Design review of a nanobody against a bacterial DUF2203 family protein

The target is a bacterial protein of the DUF2203 family, and the sequence used here may be one domain of it.

Target sequence: MERKERRYFTVEEARALVPRLRGLLIALQAEKRELDQLLGELRRLAPLAFLNGHGAQLERIEQRVAELTRSIREKVRVIHQLGVEVKDLDMGIVDFPSLRDGREVYLCWRVDEPTVAYWHDLDAGFRGRQPLEE

The site is a mostly helical surface, bordered by a short stretch of strand and loop, where hydrophobic side chains lie among charged ones. The binder is a nanobody of 119 residues.

Starting nanobody sequence: DVQLVESGGGLVQAGGSLRLSCAASGFTIGAYDMYWGRQAPGKGREWVSGIKAFLDNNAYASSVKGRFTISRDNAKNTLYLQMNNLKPEDTALYYCARGRSGSDEPIYWGQGTQVTVSS

Predicted structure:
């Protein structure tokens, strides 16, 4: 029941997913950067919405925001379906549920790192992570 | 034109349930952090629950944890708060809010919907 829904990864299983996760995260991050840029545009242009020429521009930007939002969400959903938890979109941090000496932990990976090399306790987060091997 | 419209409040007996809705217009709800707050008579505003734009890491005030559930329907551009096992101390004006997208952007608020829990 509850135990059936949680996948625990070995280090090797997590590492095997890195190429697929990197592709998803790089694409997601590019979309997130565009989204953040467009949200900034909306903030700047919203006070001008009643002036000539801006209504159609705002509508086009909102359409793109909606498209990017759907695309980012779908990629996050795909990562979650693999049993991996996205922890930070901008930094590209994911956690893999794992077991260490019978205790639940996370294996932790940031997209710019070559492989999964760190772990942390469930409540320690990225900043509290420790190397897997010396 | 950013607008948030809450609905679903009402009078309910203790132990009962209500589902609040927050219909958003003028922006894509899924692109922003969203949250519910409430204001009881004689008290300041209290943060109740929050949901992040792209992560399913929902947060709850300790007073409602386990009883309330925040959710979002991106296709309907609508935020929800499912409230179960309601208590008289949950009586308040409930409002939804859009989180900031920049350091100087104001928080947008709805008008609120009244929830009254009788003993």
């Amino acid at each position: 029941m509850e135990r059936k829904e949680r996948r625990y990864f070995t280090v090797e299983e997590a590492r095997a997913l890195v190429p697929r996760l990197r592709g998803l995260l790089i694409a997601l991050q590019a979309e997130k950067r565009e989204l953040d840029q467009l949200l900034g545009e909306l903030r700047r242009l919203a006070p001008l919405a009643f002036l000539n020429g801006h209504g159609a521009q705002l509508e086009r930007i909102e359409q793109r925001v909606a498209e990017l939002t759907r695309s980012i969400r779908e990629k996050v959903r795909v990562i979650h379906q693999l049993g991996v938890e996205v922890k930070d979109l901008d930094m590209g941090i994911v956690d893999f549920p794992s077991l260490r000496d019978g205790r639940e932990v996370y294996l932790c990976w940031r997209v710019d790192e070559p492989t999964v090399a760190y772990w942390h306790d469930l409540d320690a987060g990225f900043r509290g992570r420790q190397p897997l091997e010396e | 034109d950013v607008q948030l419209v809450e609905s679903g409040g009402g009078l309910v007996q203790a132990g009962g349930s209500l589902r609040l809705s927050c219909a958003a217009s003028g922006f894509t709800i899924g692109a922003y952090d969203m949250y519910w707050g409430r204001q009881a008579p004689g008290k300041g505003r209290e943060w109740v629950s929050g949901i992040k734009a792209f992560l399913d890491n929902n947060a709850y005030a300790s007073s409602v944890k386990g009883r309330f559930t925040i959710s979002r329907d991106n296709a309907k551009n609508t935020l929800y708060l499912q409230m179960n096992n309601l208590k008289p101390e949950d009586t308040a004006l409930y409002y939804c809010a859009r989180g900031r997208s920049g350091s100087d952007e104001p928080i947008y608020w709805g008008q609120g919907t009244q929830v009254t829990v009788s003993s």

All structures and binding effects described here are computed, not measured. Numbering is sequential along each chain and follows no antibody scheme.

In the starting design, the nanobody's first binding loop, CDR1, rests Thr28 on target Thr69 and Tyr32 on target Leu39. In CDR2, Phe54 sits among target Lys32, Leu35, Thr69, Ile72 and Leu89, while Leu55 meets target Val86 and Leu89. The backbones of binder Gly30 and Ala53 hydrogen-bond to target Arg73, which also lies near the like charge of the binder's framework Arg72. In CDR3, Glu105 lies against target Arg43.

Each variant is made from, and compared with, the template, meaning the best design so far. The starting design is the first template.

1. Phenylalanine in place of Tyr32, together with phenylalanine in place of Leu55, gives much lower predicted affinity. The variant cannot be placed on the target with confidence, so its contacts are unknown. In the template both positions touch aliphatic target side chains, Leu39 for the first and Val86 and Leu89 for the second. Losing the tyrosine hydroxyl may matter, as may fitting a rigid ring where a leucine sat, but the two effects are not separated.

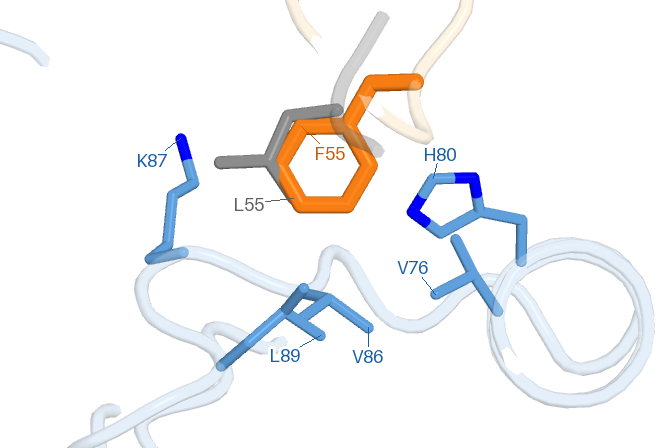
Phenylalanine in place of Leu55 near target Val76, His80, Val86, Lys87 and Leu89, with the old side chain gray, the new one orange and target residues blue. The close-ups each come from a single predicted structure, whose polar contacts are dashed; some don't hold up in repeat predictions, and the text doesn't count them.

2. With alanine in place of Gly102 and glutamine in place of Glu105, both in CDR3, predicted affinity is lower. Gly102 grazes target Arg43, whereas the alanine has no lasting contact, and the glutamine only brushes the arginine that Glu105 lies against. The backbone hydrogen bond from binder Ala53 to target Arg73 also disappears. Removing a negative charge beside an arginine could be responsible, or the loop may need the flexibility of glycine.

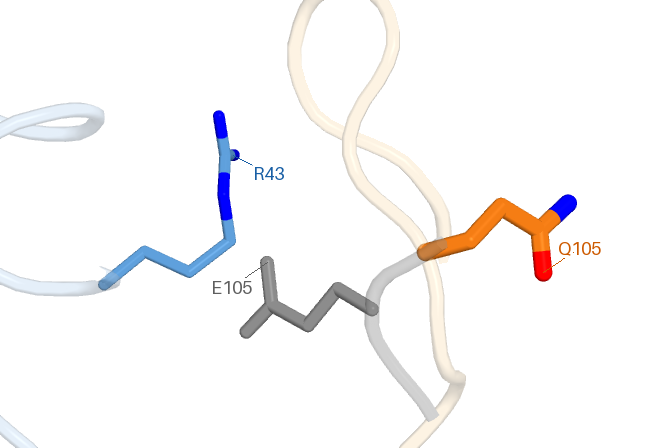
Glutamine in place of Glu105, shown with target Arg43.

3. Leucine in place of Tyr32 and tyrosine in place of Gly102 make predicted affinity much lower. No reliable pose emerges to show what becomes of the old contacts with target Leu39 and Arg43. Leucine lacks the broad face of an aromatic ring, and tyrosine adds considerable bulk where there was no side chain, so either could disturb the fit.

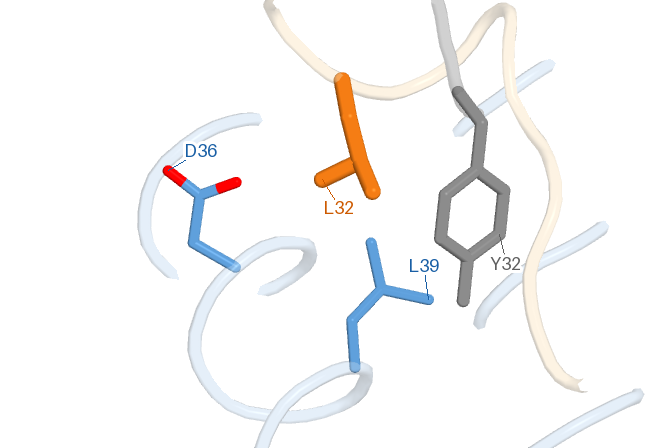
Leucine in place of Tyr32, shown with target Asp36 and Leu39.

4. Valine in place of Thr28, as a single substitution, leaves predicted affinity much lower. The threonine rests on target Thr69, while the valine variant has no dependable pose. The two side chains are nearly the same shape, with a methyl replacing a hydroxyl, which suggests that this CDR1 position needs the polar group.

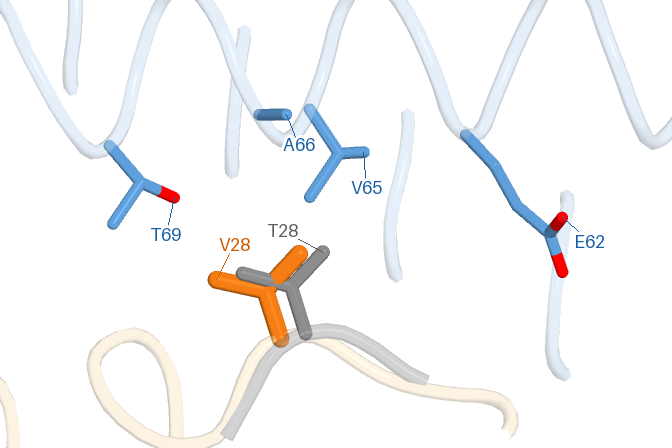
Valine in place of Thr28, shown with target Glu62, Val65, Ala66 and Thr69.

5. Alanine in place of Arg100 leaves predicted affinity about the same. Neither residue holds a steady contact with the target from this CDR3 position, which may be why removing a long, charged side chain matters so little here. The substitution is not kept.

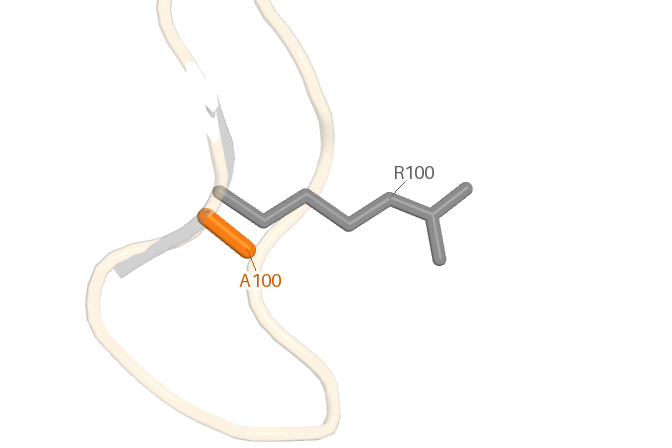
Alanine in place of Arg100, with no target residue near enough to be drawn.

6. With aspartate in place of Glu105, predicted affinity is essentially unchanged. Aspartate is shorter by one methylene but keeps both the negative charge and the contact with target Arg43. Either acid appears to serve, and the template stays as it is.

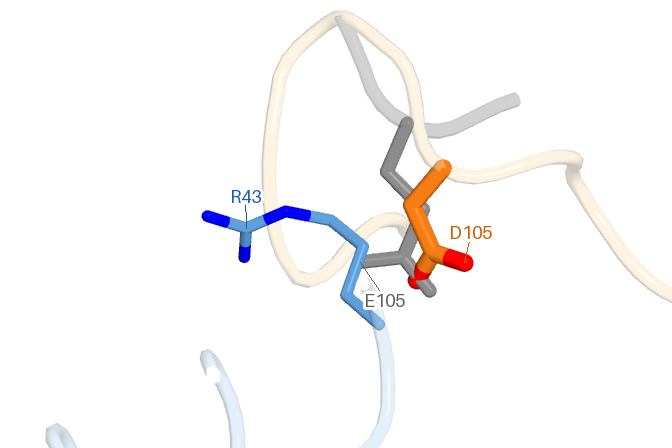
Aspartate in place of Glu105, shown with target Arg43.

7. Combining phenylalanine in place of Tyr32 with aspartate in place of Glu105 gives lower predicted affinity. The ring still meets target Leu39, but the pose shifts and the aspartate loses touch with target Arg43. Binder Lys52 gains a salt bridge to target Asp88, binder Asn57 hydrogen-bonds to the backbone of target Lys87, and binder Arg72 is no longer close to target Arg73. However, both backbone hydrogen bonds to Arg73 are lost. Since the aspartate alone is tolerated, the missing tyrosine hydroxyl is the likelier cause, by itself or in combination.

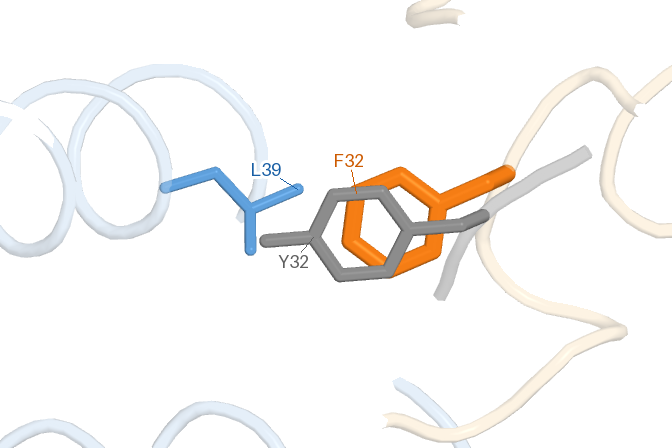
Phenylalanine in place of Tyr32, shown with target Leu39.

8. Isoleucine in place of Thr28 lowers predicted affinity. The pose is too uncertain to say what replaces the contact with target Thr69. Like valine, isoleucine keeps the branching of threonine and lacks its hydroxyl, again pointing to a need for polarity. The contacts do not explain why it costs less than valine.

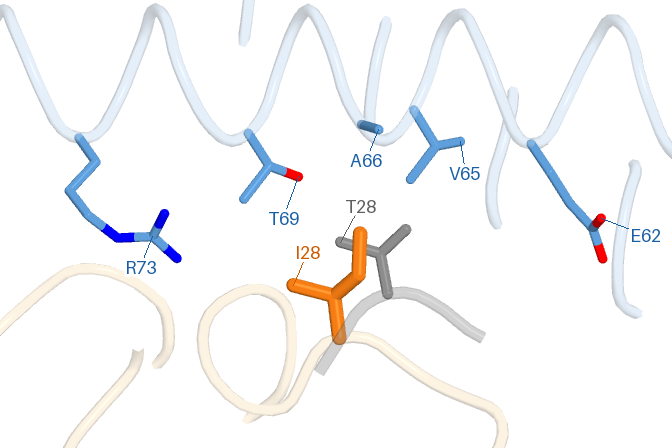
Isoleucine in place of Thr28, shown with target Glu62, Val65, Ala66, Thr69 and Arg73.

9. Lysine in place of Gly26 and histidine in place of Phe27 produce no clear change in predicted affinity. Both original CDR1 residues only graze target Glu62. The lysine does no more, despite its complementary charge, while the histidine lies against the glutamate and hydrogen-bonds to it. Meanwhile, target Arg43 loses its contact with binder Glu105 and has binder Arg100 nearby, which may offset the new bond. Neither substitution is kept.

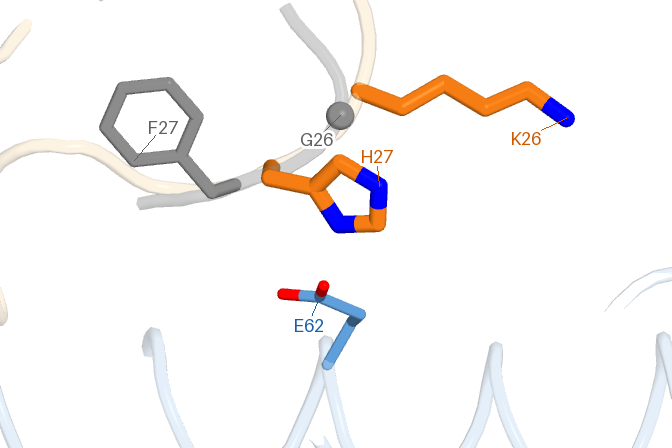
Histidine in place of Phe27 and lysine in place of Gly26, shown with target Glu62.

10. With aspartate in place of Ile107, predicted affinity is higher. Neither side chain makes a steady target contact, and binder Glu105 no longer lies against target Arg43, so direct contacts do not explain the gain. A more negative CDR3 may suit the positive charge of that arginine, or the loop may settle differently. This variant becomes the template.

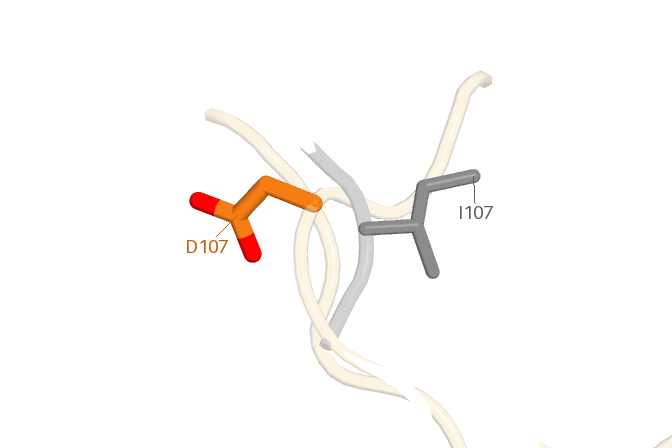
Aspartate in place of Ile107, with no target residue near enough to be drawn.

11. Phenylalanine in place of Ile29, along with alanine in place of Arg100, takes predicted affinity higher again. Position 29 has no steady target contact before or after, and Ala100 only comes to brush target Arg43. The larger changes are next door: binder Thr28 now meets target Val65, and binder Ser101 forms a backbone hydrogen bond to Arg43. The like charges of binder Arg72 and target Arg73 separate, although binder Phe54 loses target Lys32. The substitutions may therefore work by adjusting loop shape. The alanine made no difference in variant 5, which hints at a role for the phenylalanine, but that template lacked Asp107, so the credit stays with the pair. Both are carried into the new template.

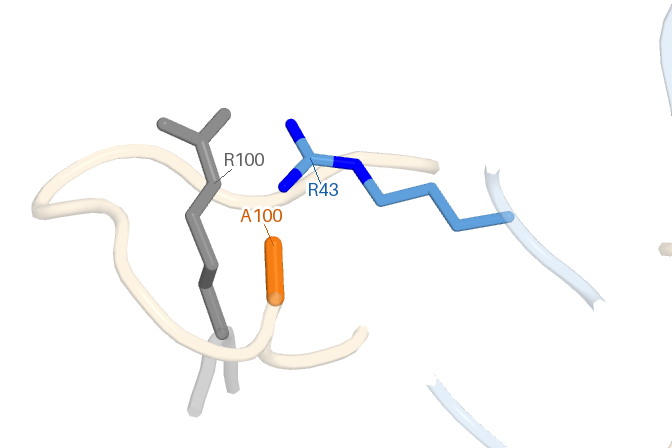
Alanine in place of Arg100, shown with target Arg43.

12. Leucine in place of Ala31 and tyrosine in place of Asp104 result in much lower predicted affinity. Ala31 rests on target Thr69, and the leucine reaches target Leu39 as well. Position 104 has no stable contact in either form. Binder Lys52, Leu55 and Asn57 gain contacts with target Asp88, Val76 and Lys87, respectively. In exchange, binder Thr28 loses target Val65 and the hydrogen bond it makes to target Glu62 in the template, and binder Gly30 loses its bond to target Arg73. The larger leucine may displace CDR1, though removing a negative charge from CDR3 could also contribute.

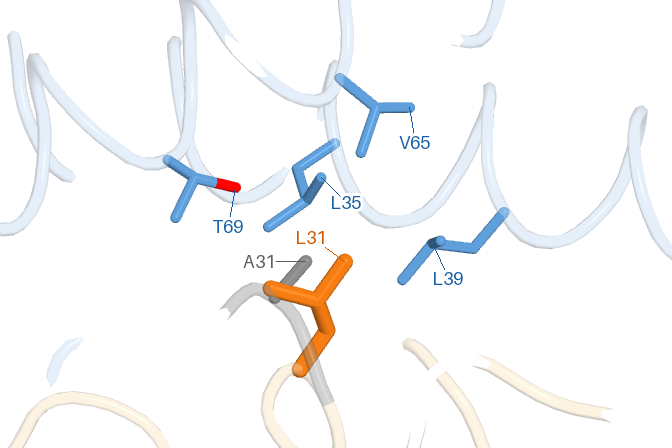
Leucine in place of Ala31, shown with target Leu35, Leu39, Val65 and Thr69.

13. Glutamate in place of Asp107 keeps predicted affinity about level. In this template the aspartate lightly touches target Arg43, and the longer glutamate does the same, while binder Ser101 gains a contact with target Leu39. Charge may count for more than reach here. The template retains aspartate.

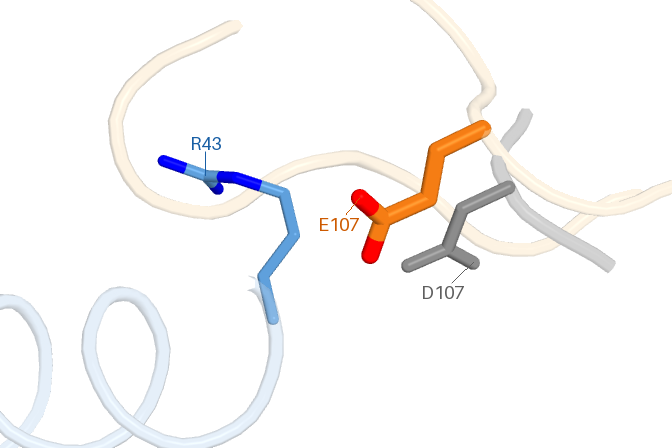
Glutamate in place of Asp107, shown with target Arg43.

14. With isoleucine in place of Thr28 and leucine in place of Ala31, predicted affinity is lower. The threonine hydrogen-bonds to target Glu62 and sits against Val65 and Ala66, whereas the isoleucine, in a shifted pose, only skims target Leu39, Leu42 and Val65. The leucine again spans target Leu39 and Thr69. Binder Lys52 gains the salt bridge to target Asp88, and binder Leu55 reaches target Val76 and Lys87, but all three backbone hydrogen bonds to target Arg73 and Arg43 are lost. The added contacts apparently fail to repay the missing bonds, and neither substitution can be blamed alone.

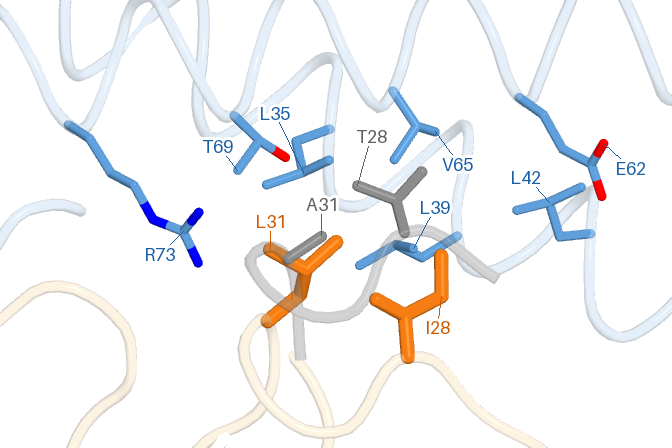
Leucine in place of Ala31 and isoleucine in place of Thr28, shown with target Leu35, Leu39, Leu42, Glu62, Val65, Thr69 and Arg73.

15. Threonine in place of Asn58 and glutamate in place of Ala100 leave predicted affinity roughly where it was. Position 58, in CDR2, has no steady contact either way. The glutamate turns a light touch on target Arg43 into close contact and a salt bridge. Binder Ala31 also gains target Leu35, and binder Leu55 gains target Val76 and Lys87. Against this, binder Ala53 and Ser101 lose their backbone hydrogen bonds, and binder Phe54 parts from target Arg73. Gains and losses seem to cancel, and the template stands.

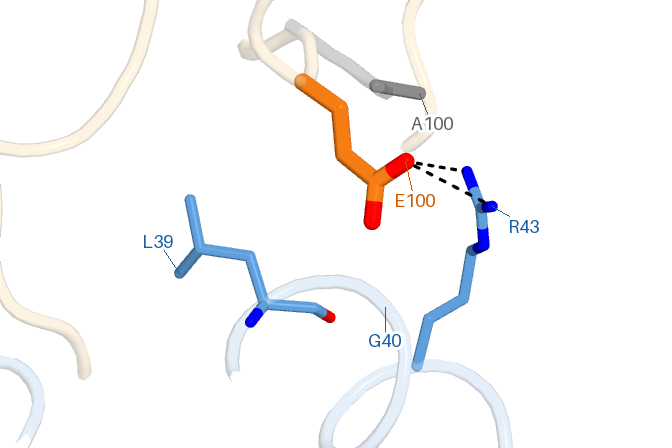
Glutamate in place of Ala100, shown with target Leu39, Gly40 and Arg43.

The best design overall is variant 11, with phenylalanine in place of Ile29, alanine in place of Arg100 and aspartate in place of Ile107. Its predicted affinity is much higher than that of the starting design, and its interface is modelled with confidence.

Final nanobody sequence: DVQLVESGGGLVQAGGSLRLSCAASGFTFGAYDMYWGRQAPGKGREWVSGIKAFLDNNAYASSVKGRFTISRDNAKNTLYLQMNNLKPEDTALYYCARGASGSDEPDYWGQGTQVTVSS

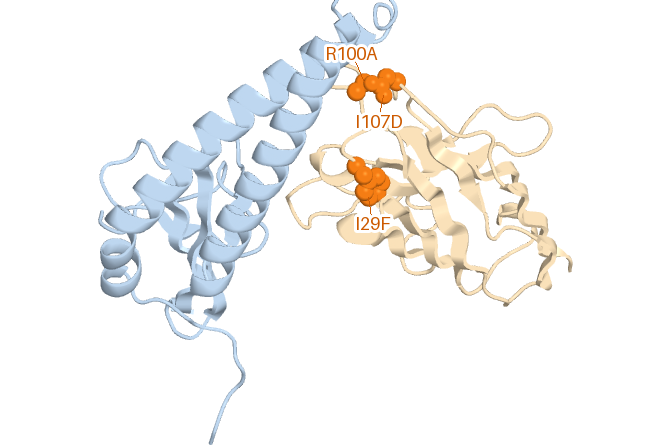
The final complex, with the target pale blue, the binder pale orange and the side chains that differ from the start as orange spheres.

The predictions favor a binder that covers the hydrophobic patch while keeping the hydrogen bonds around it. In the best model, aromatic Phe54 lies against target Leu35, Thr69, Ile72, Arg73 and Leu89, and aliphatic Leu55 meets target Val86, though neither is varied alone. In CDR1, the preference is for threonine at 28, bonding to target Glu62, and probably for a small residue at 31 and tyrosine at 32. The binder's backbone holds target Arg73 through Gly30 and Ala53, and target Arg43 through Ser101. Behind these contacts, the predictions favor either acid at binder position 107, and phenylalanine at 29 paired with alanine at 100, where glutamate also appears tolerable.

They argue against valine or isoleucine at 28 and, less directly, against replacing Tyr32 or adding bulk at 31, 55 or 102. A new salt bridge or extra packing deserves caution when it costs a backbone hydrogen bond to target Arg73, since no variant making that trade has higher predicted affinity.